The target was a carrier domain-containing protein from Ktedonobacterales.

Target sequence: MLHRDEIIKRLQIYVEQQVLDGRSHGVDEDTPLLEWGIINSMEMVRLLAFLREQFQVDIPPDKMVAAHFANLASIADLVLKTASEQRV

Starting nanobody, numbered sequentially along the chain: DVQLVESGGGLVHPGGSLRLSCAASGRTDSTNAMGWFRQAPGKDREFVAAITLLVGLLYYADSVQGRFTISRDNDKNSVYLQMNSLKPEDTAVYYCAAALNDNYVQREEFYDYWGRGTQVTVSS

All structures and changes in binding described here were computed from modelled interfaces, and none was measured.

## Trial 1: L57E and L58N

Two CDR2 leucines of the binder became polar. Leu57 had rested against target Met44, Met64, Ala66 and Phe69, while Leu58 touched target Asp62, Met64 and Val65 and made backbone hydrogen bonds to Met64 and Ala66. The variant's predicted affinity was far lower than that of the incumbent, the best design so far, here the starting nanobody. It could not be placed reliably, perhaps because burying polar groups against so greasy a surface is costly.

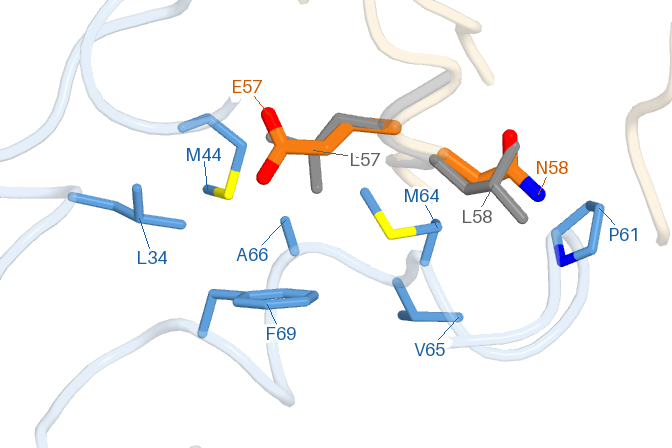
L57E and L58N laid onto the incumbent's pose near target Met44, Met64 and Phe69, with old side chains gray, new ones orange and target residues blue. Only one of the repeated predictions is pictured each time, with dashes for its possible hydrogen bonds; the text goes by what most predictions agree on, which may be fewer bonds.

## Trial 2: V55F and L58F

Phenylalanine replaced both binder Leu58 and Val55, a CDR2 residue lying against target Met44 and Val45. These replacements made what was predicted to be a much poorer binder than the incumbent. No dependable pose emerged. Both positions stayed hydrophobic, so size or shape was the likelier problem.

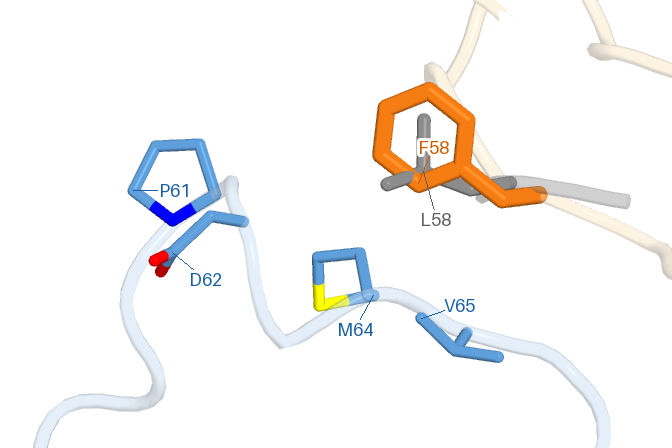
L58F beside target Asp62, Met64 and Val65.

## Trial 3: L57I and D102N

Binder Leu57, on the target's hydrophobic patch around Met64, became isoleucine, and CDR3 Asp102, hydrogen-bonded to target Ser41, became asparagine. As a result, much of the predicted affinity was lost. The binding mode became uncertain. Moving a branch point and removing a charge look conservative, but at least one apparently mattered.

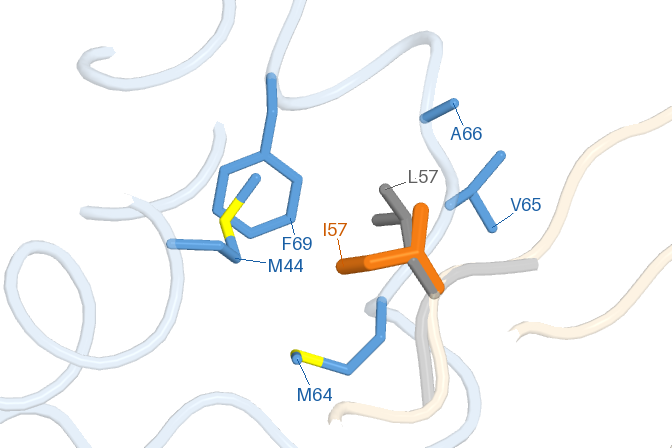
L57I among target Met44, Met64, Ala66 and Phe69.

## Trial 4: L58W

Tryptophan replaced binder Leu58, which lay along target Asp62, Met64 and Val65. The variant's computed affinity was far lower than the incumbent's. Trp58 kept both backbone hydrogen bonds and still touched Met64 and Val65, but no longer Asp62, while binder Leu57 picked up Val65. Intact backbone pairing was evidently not enough, and the indole probably fitted this surface less well than leucine.

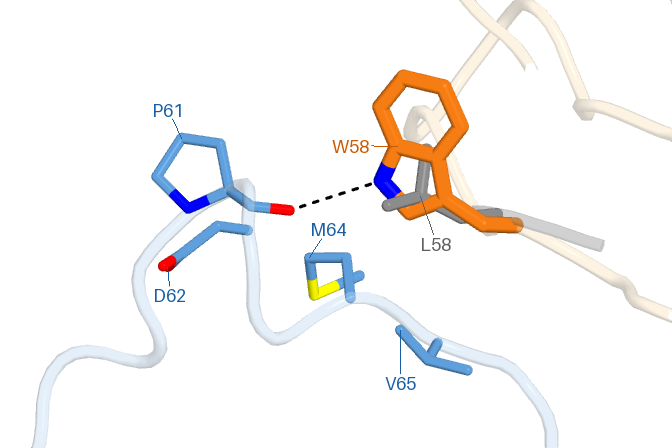
L58W beside target Pro61, Asp62, Met64 and Val65.

## Trial 5: L54G and L58F

Binder Leu54, a CDR2 residue touching target Val45, became glycine, and Leu58, along target Asp62, Met64 and Val65, became phenylalanine. With these replacements, the nanobody was expected to bind more weakly than the incumbent. Gly54 made no persistent contact. Phe58 kept the backbone bonds but packed only against Val65, which binder Leu57 now also touched. Thinner packing at either position could explain the loss.

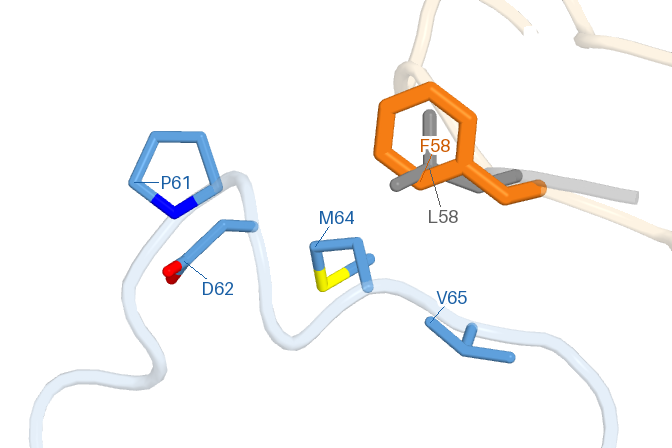
L58F with target Pro61, Asp62, Met64 and Val65.

## Trial 6: V55Q and L57W

Binder Val55 and Leu57, which shared target Met44 as a partner, became glutamine and tryptophan. Modelled affinity toward the target fell steeply as a result. There was no trustworthy pose to inspect, but an amide on a nonpolar surface and an indole in a leucine's space were both plausible liabilities.

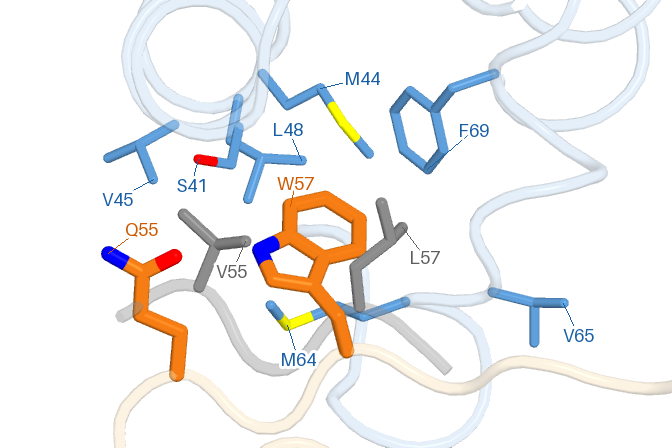
V55Q and L57W near target Met44, Val45, Met64 and Phe69.

## Trial 7: T52V and F110V

Valine replaced binder Thr52 in CDR2 and Phe110 in CDR3, neither of which touched the target consistently. This variant had higher predicted affinity and became the incumbent, carrying both replacements forward. Val52 only grazed target Ser41, and Val110 made no lasting contact, so the contacts did not explain the gain. An effect on loop conformation was possible, from either replacement.

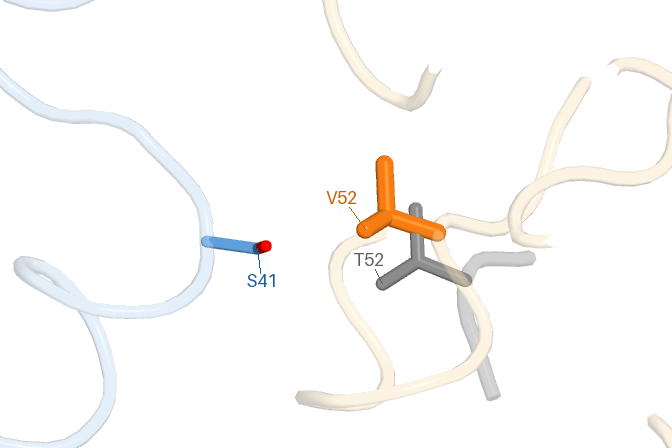
T52V near target Ser41.

## Trial 8: L57Y and Y104F

Binder Leu57, seated against target Met64 and Phe69, became tyrosine, while CDR3 Tyr104, which brushed target Glu35, Trp36 and Gly37, became phenylalanine. The pair gave a far poorer predicted binder than the incumbent. No convincing pose was found. Since every earlier variant lacking Leu57 had behaved this way, the tyrosine at 57 was the stronger suspect.

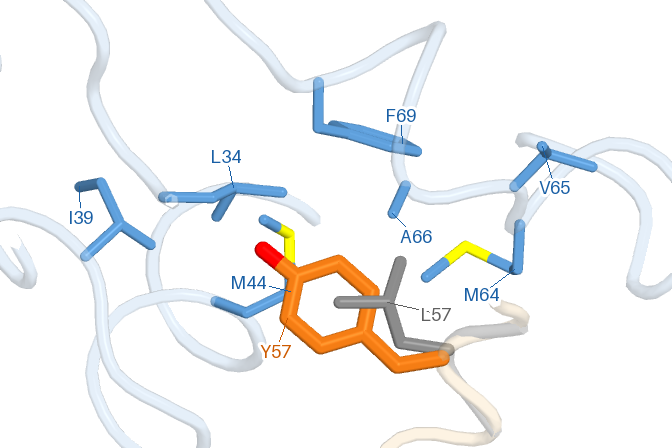
L57Y among target Leu34, Met44, Met64 and Phe69.

## Trial 9: G56S

Serine replaced binder Gly56, a CDR2 residue in glancing contact with target Met64. Predicted affinity was neither clearly gained nor lost as a result, and the incumbent kept its glycine. Ser56 touched Met64 just as lightly, and binder Leu57 added a contact with target Val65. There seemed to be room for a small side chain, but little for it to do.

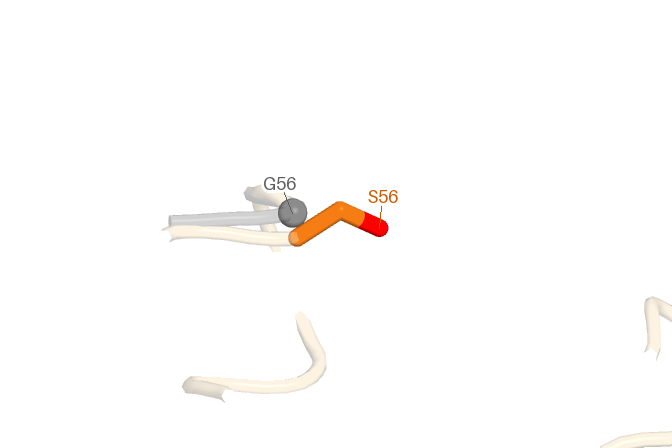
G56S, with no target residue close enough to be drawn.

## Trial 10: V55W

Binder Val55, against target Met44 and Val45, was enlarged to tryptophan. The variant's modelled affinity was far below the incumbent's. Trp55 reached target Ser41, Met44 and Met64 but left Val45, and neighbouring binder Leu54 lost both Ser41 and Val45. The large ring probably won its contacts by levering its neighbour off the target helix.

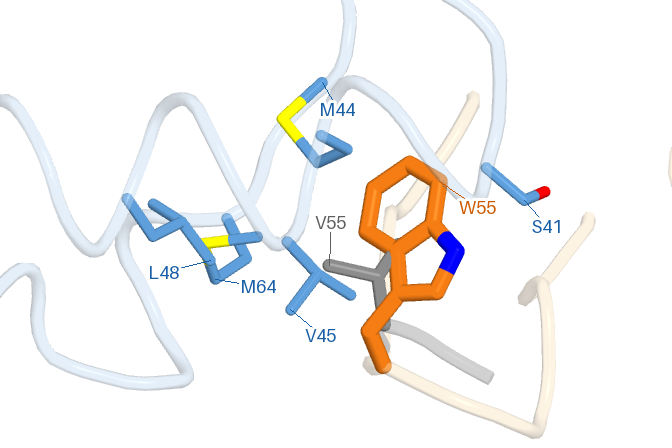
V55W against target Ser41, Met44, Val45 and Met64.

## Trial 11: Y104F and D112N

Binder Tyr104, skimming target Glu35, Trp36 and Gly37, lost its hydroxyl, and CDR3 Asp112, with no stable target contact, became asparagine. These replacements yielded a better predicted binder, and both passed into the new incumbent. Phe104 now settled against Trp36 and Gly37. Binder Leu57 gained target Leu34 and Val65, and binder Asp102 added a hydrogen bond to the target Ser41 backbone, although binder Tyr60 lost Val65. Without a hydroxyl to desolvate, the ring may have seated more easily, but a contribution from D112N could not be excluded.

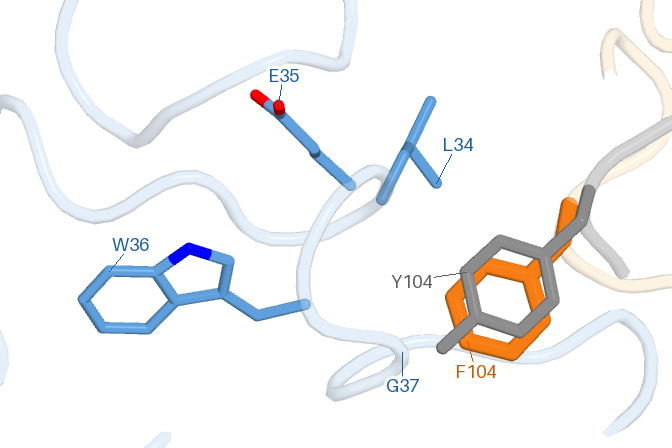
Y104F beside target Glu35, Trp36 and Gly37.

## Trial 12: L57E and D102N

Glutamate replaced binder Leu57, now touching target Leu34, Met64, Val65, Ala66 and Phe69. Asparagine replaced binder Asp102, which bonded to both the side chain and backbone of target Ser41. The result was a large loss of computed affinity. No reliable pose remained, plausibly because a charge had entered the hydrophobic patch while another had left a useful polar contact.

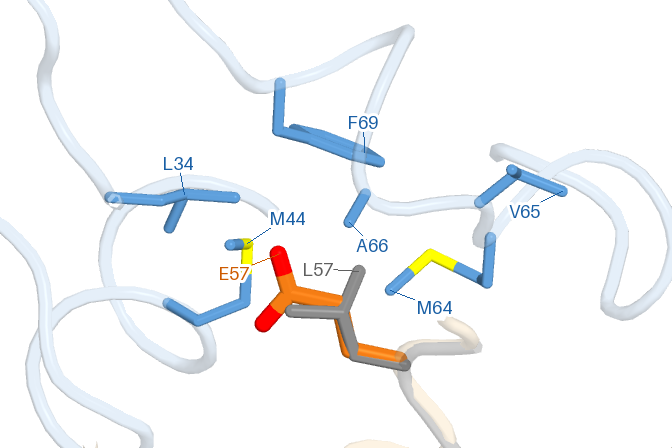
L57E laid onto the incumbent's pose, among target Leu34, Met64, Ala66 and Phe69.

## Trial 13: V55I and F104Q

Binder Val55, on target Met44, became isoleucine, and binder Phe104, on target Trp36 and Gly37, became glutamine. Predicted affinity was lower for this variant than for the incumbent. Ile55 kept Met44 and added target Ser41. Gln104 exchanged the ring's packing for a hydrogen bond to the target Glu35 backbone, and binder Leu57 lost target Leu34. The new bond probably did not repay the lost packing, though isoleucine may have carried its own cost.

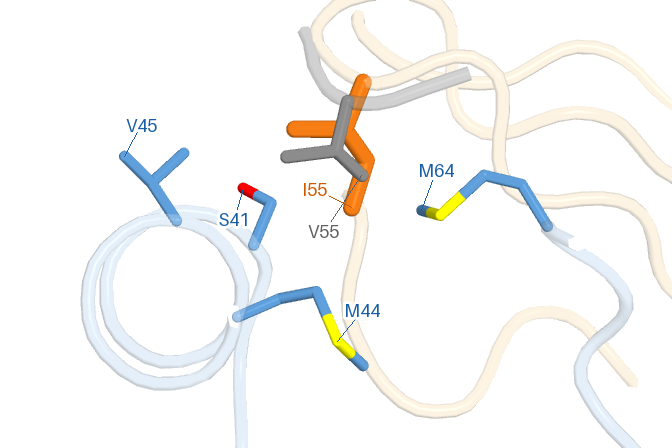
V55I near target Ser41, Met44 and Val45.

## Trial 14: L57M and D102F

Methionine replaced binder Leu57 in the target's hydrophobic patch, and phenylalanine replaced binder Asp102 at target Ser41. Together they made a binder expected to be much weaker than the incumbent. Met57 held most of the patch, trading Leu34 for Met44, while Phe102 touched Ser41 without hydrogen bonding. Binder Leu54 lost target Ser41 and Val45, and binder Phe104 lost target Trp36, although binder Tyr60 regained target Val65. Losing the polar anchor may have unsettled both loops, but the methionine's share was unknown.

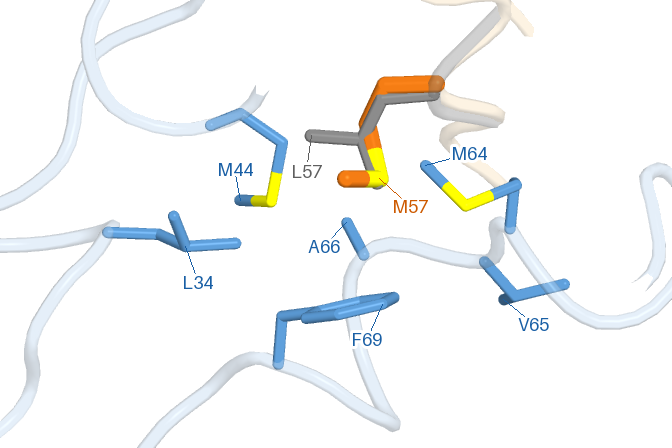
L57M among target Leu34, Met44, Met64 and Phe69.

## Trial 15: N103Y and R107Y

Two binder CDR3 residues became tyrosine: Asn103, which lay against target Asn40, and Arg107, which just reached target Glu35. Predicted affinity was lost as a result. Tyr103 only brushed Asn40, Tyr107 found no regular partner, and binder Phe104 came away from target Trp36 and Gly37. One or both new rings may have shifted the loop.

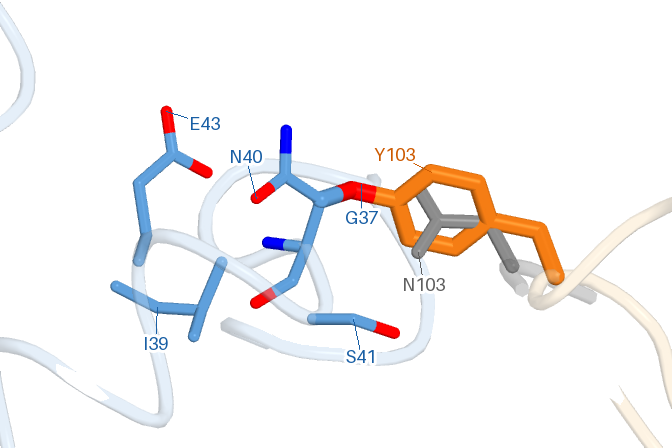
N103Y near target Gly37, Ile39 and Asn40.

## Trial 16: G56Y and F104I

Binder Gly56, scarcely touching target Met64, became tyrosine, and binder Phe104, against target Trp36 and Gly37, became isoleucine. The variant's computed affinity was much lower than the incumbent's. Tyr56 still only grazed Met64, and Ile104 made faint contact with target Leu34 and Glu35. Binder Asp102 lost its backbone bond and packing with target Ser41, and binder Leu57 lost Leu34, while binder Tyr60 regained target Val65. A branched side chain was probably a poor substitute for a flat ring, though bulk at 56 could also have hurt.

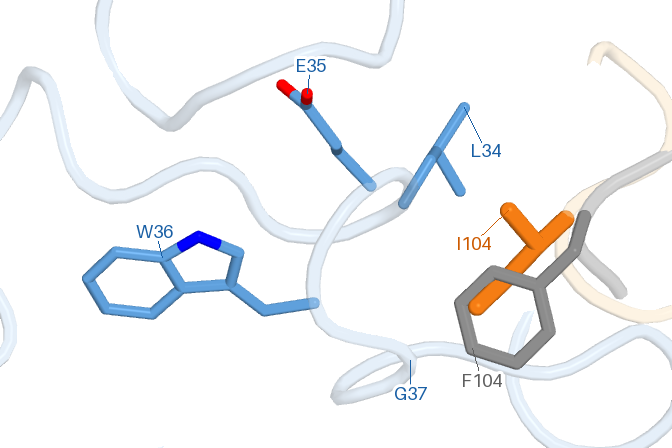
F104I beside target Leu34, Glu35, Trp36 and Gly37.

## Trial 17: V55T and D102F

Threonine replaced binder Val55 on target Met44, and phenylalanine replaced binder Asp102, the hydrogen-bonding partner of target Ser41. The resulting nanobody was predicted to bind far more poorly than the incumbent. Thr55 touched Ser41 and Met44, while Phe102 merely leaned on Ser41. Binder Leu57 lost target Leu34 and Val65, the latter now touched by binder Tyr60, and binder Phe104 lost target Trp36. Both D102F variants thus lacked the Ser41 bonds and the Trp36 contact, suggesting that the aspartate helped position CDR3.

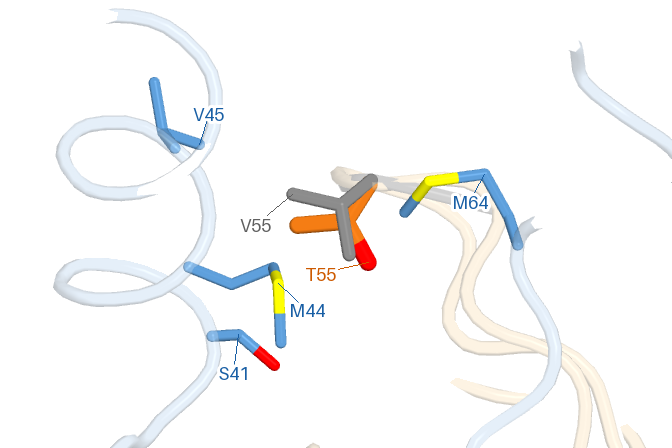
V55T near target Ser41, Met44 and Val45.

## Trial 18: N103Q

Binder Asn103, against target Asn40, was lengthened by one methylene to glutamine. As a result, predicted affinity was gained, and the variant became the incumbent. Gln103 kept Asn40, added packing against target Gly37, and hydrogen-bonded to the target backbone at Gly37 and Ile39. The extra reach probably brought the amide to loop atoms that asparagine could not engage.

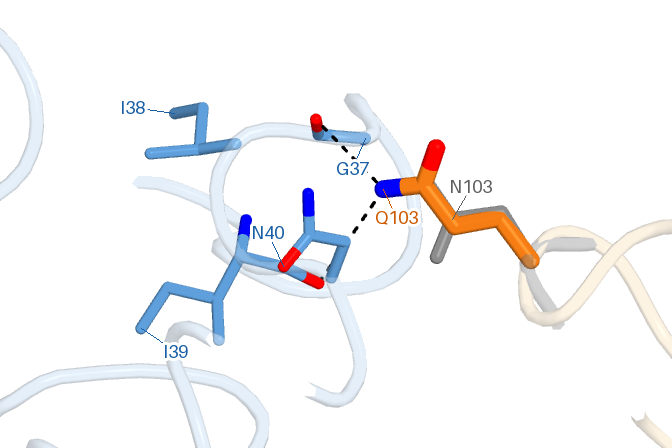
N103Q along target Gly37, Ile38, Ile39 and Asn40.

## What the target wanted

The best design carried T52V, N103Q, Y104F, F110V and D112N. It was predicted to bind far better than the starting nanobody, with a confidently modelled interface.

Final sequence: DVQLVESGGGLVHPGGSLRLSCAASGRTDSTNAMGWFRQAPGKDREFVAAIVLLVGLLYYADSVQGRFTISRDNDKNSVYLQMNSLKPEDTAVYYCAAALNDQFVQREEVYNYWGRGTQVTVSS

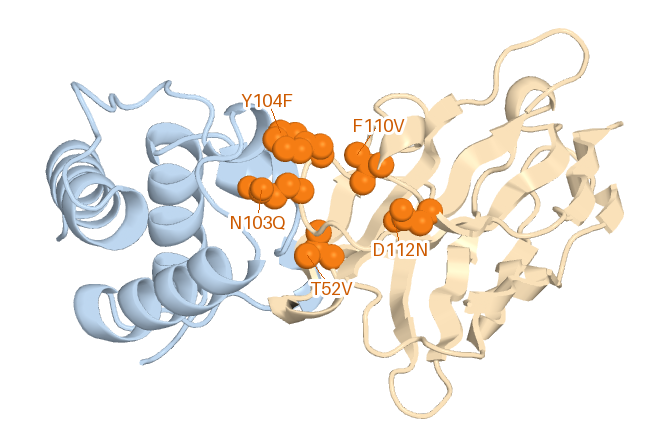
The whole final complex, with the target pale blue, the binder pale orange and side chains that differ from the start as orange spheres.

In CDR2, the predictions favored modest aliphatic side chains: Leu54 and Val55 on the target helix around Val45, and Leu57 against target Leu34, Met64, Ala66 and Phe69. Binder Leu58 paired its backbone with target Met64 and Ala66, and binder Tyr59 also rested on Ala66. Tryptophan alone was strongly disfavored at 55 or 58. Every variant that replaced Leu57 fared far worse, although each carried a second replacement.

In CDR3, they favored an aspartate at 102 to hydrogen-bond with target Ser41, a glutamine at 103 long enough to reach the target loop's backbone, and a nonpolar ring at 104 against target Trp36 and Gly37. Binder Val52, Val110 and Asn112 arrived in favorable pairs but had little or no direct contact. Overall, the predictions argued against adding bulk or polarity at the CDR2 packing positions, giving up the Ser41 hydrogen bonds, or gaining one contact at the expense of a neighbour's.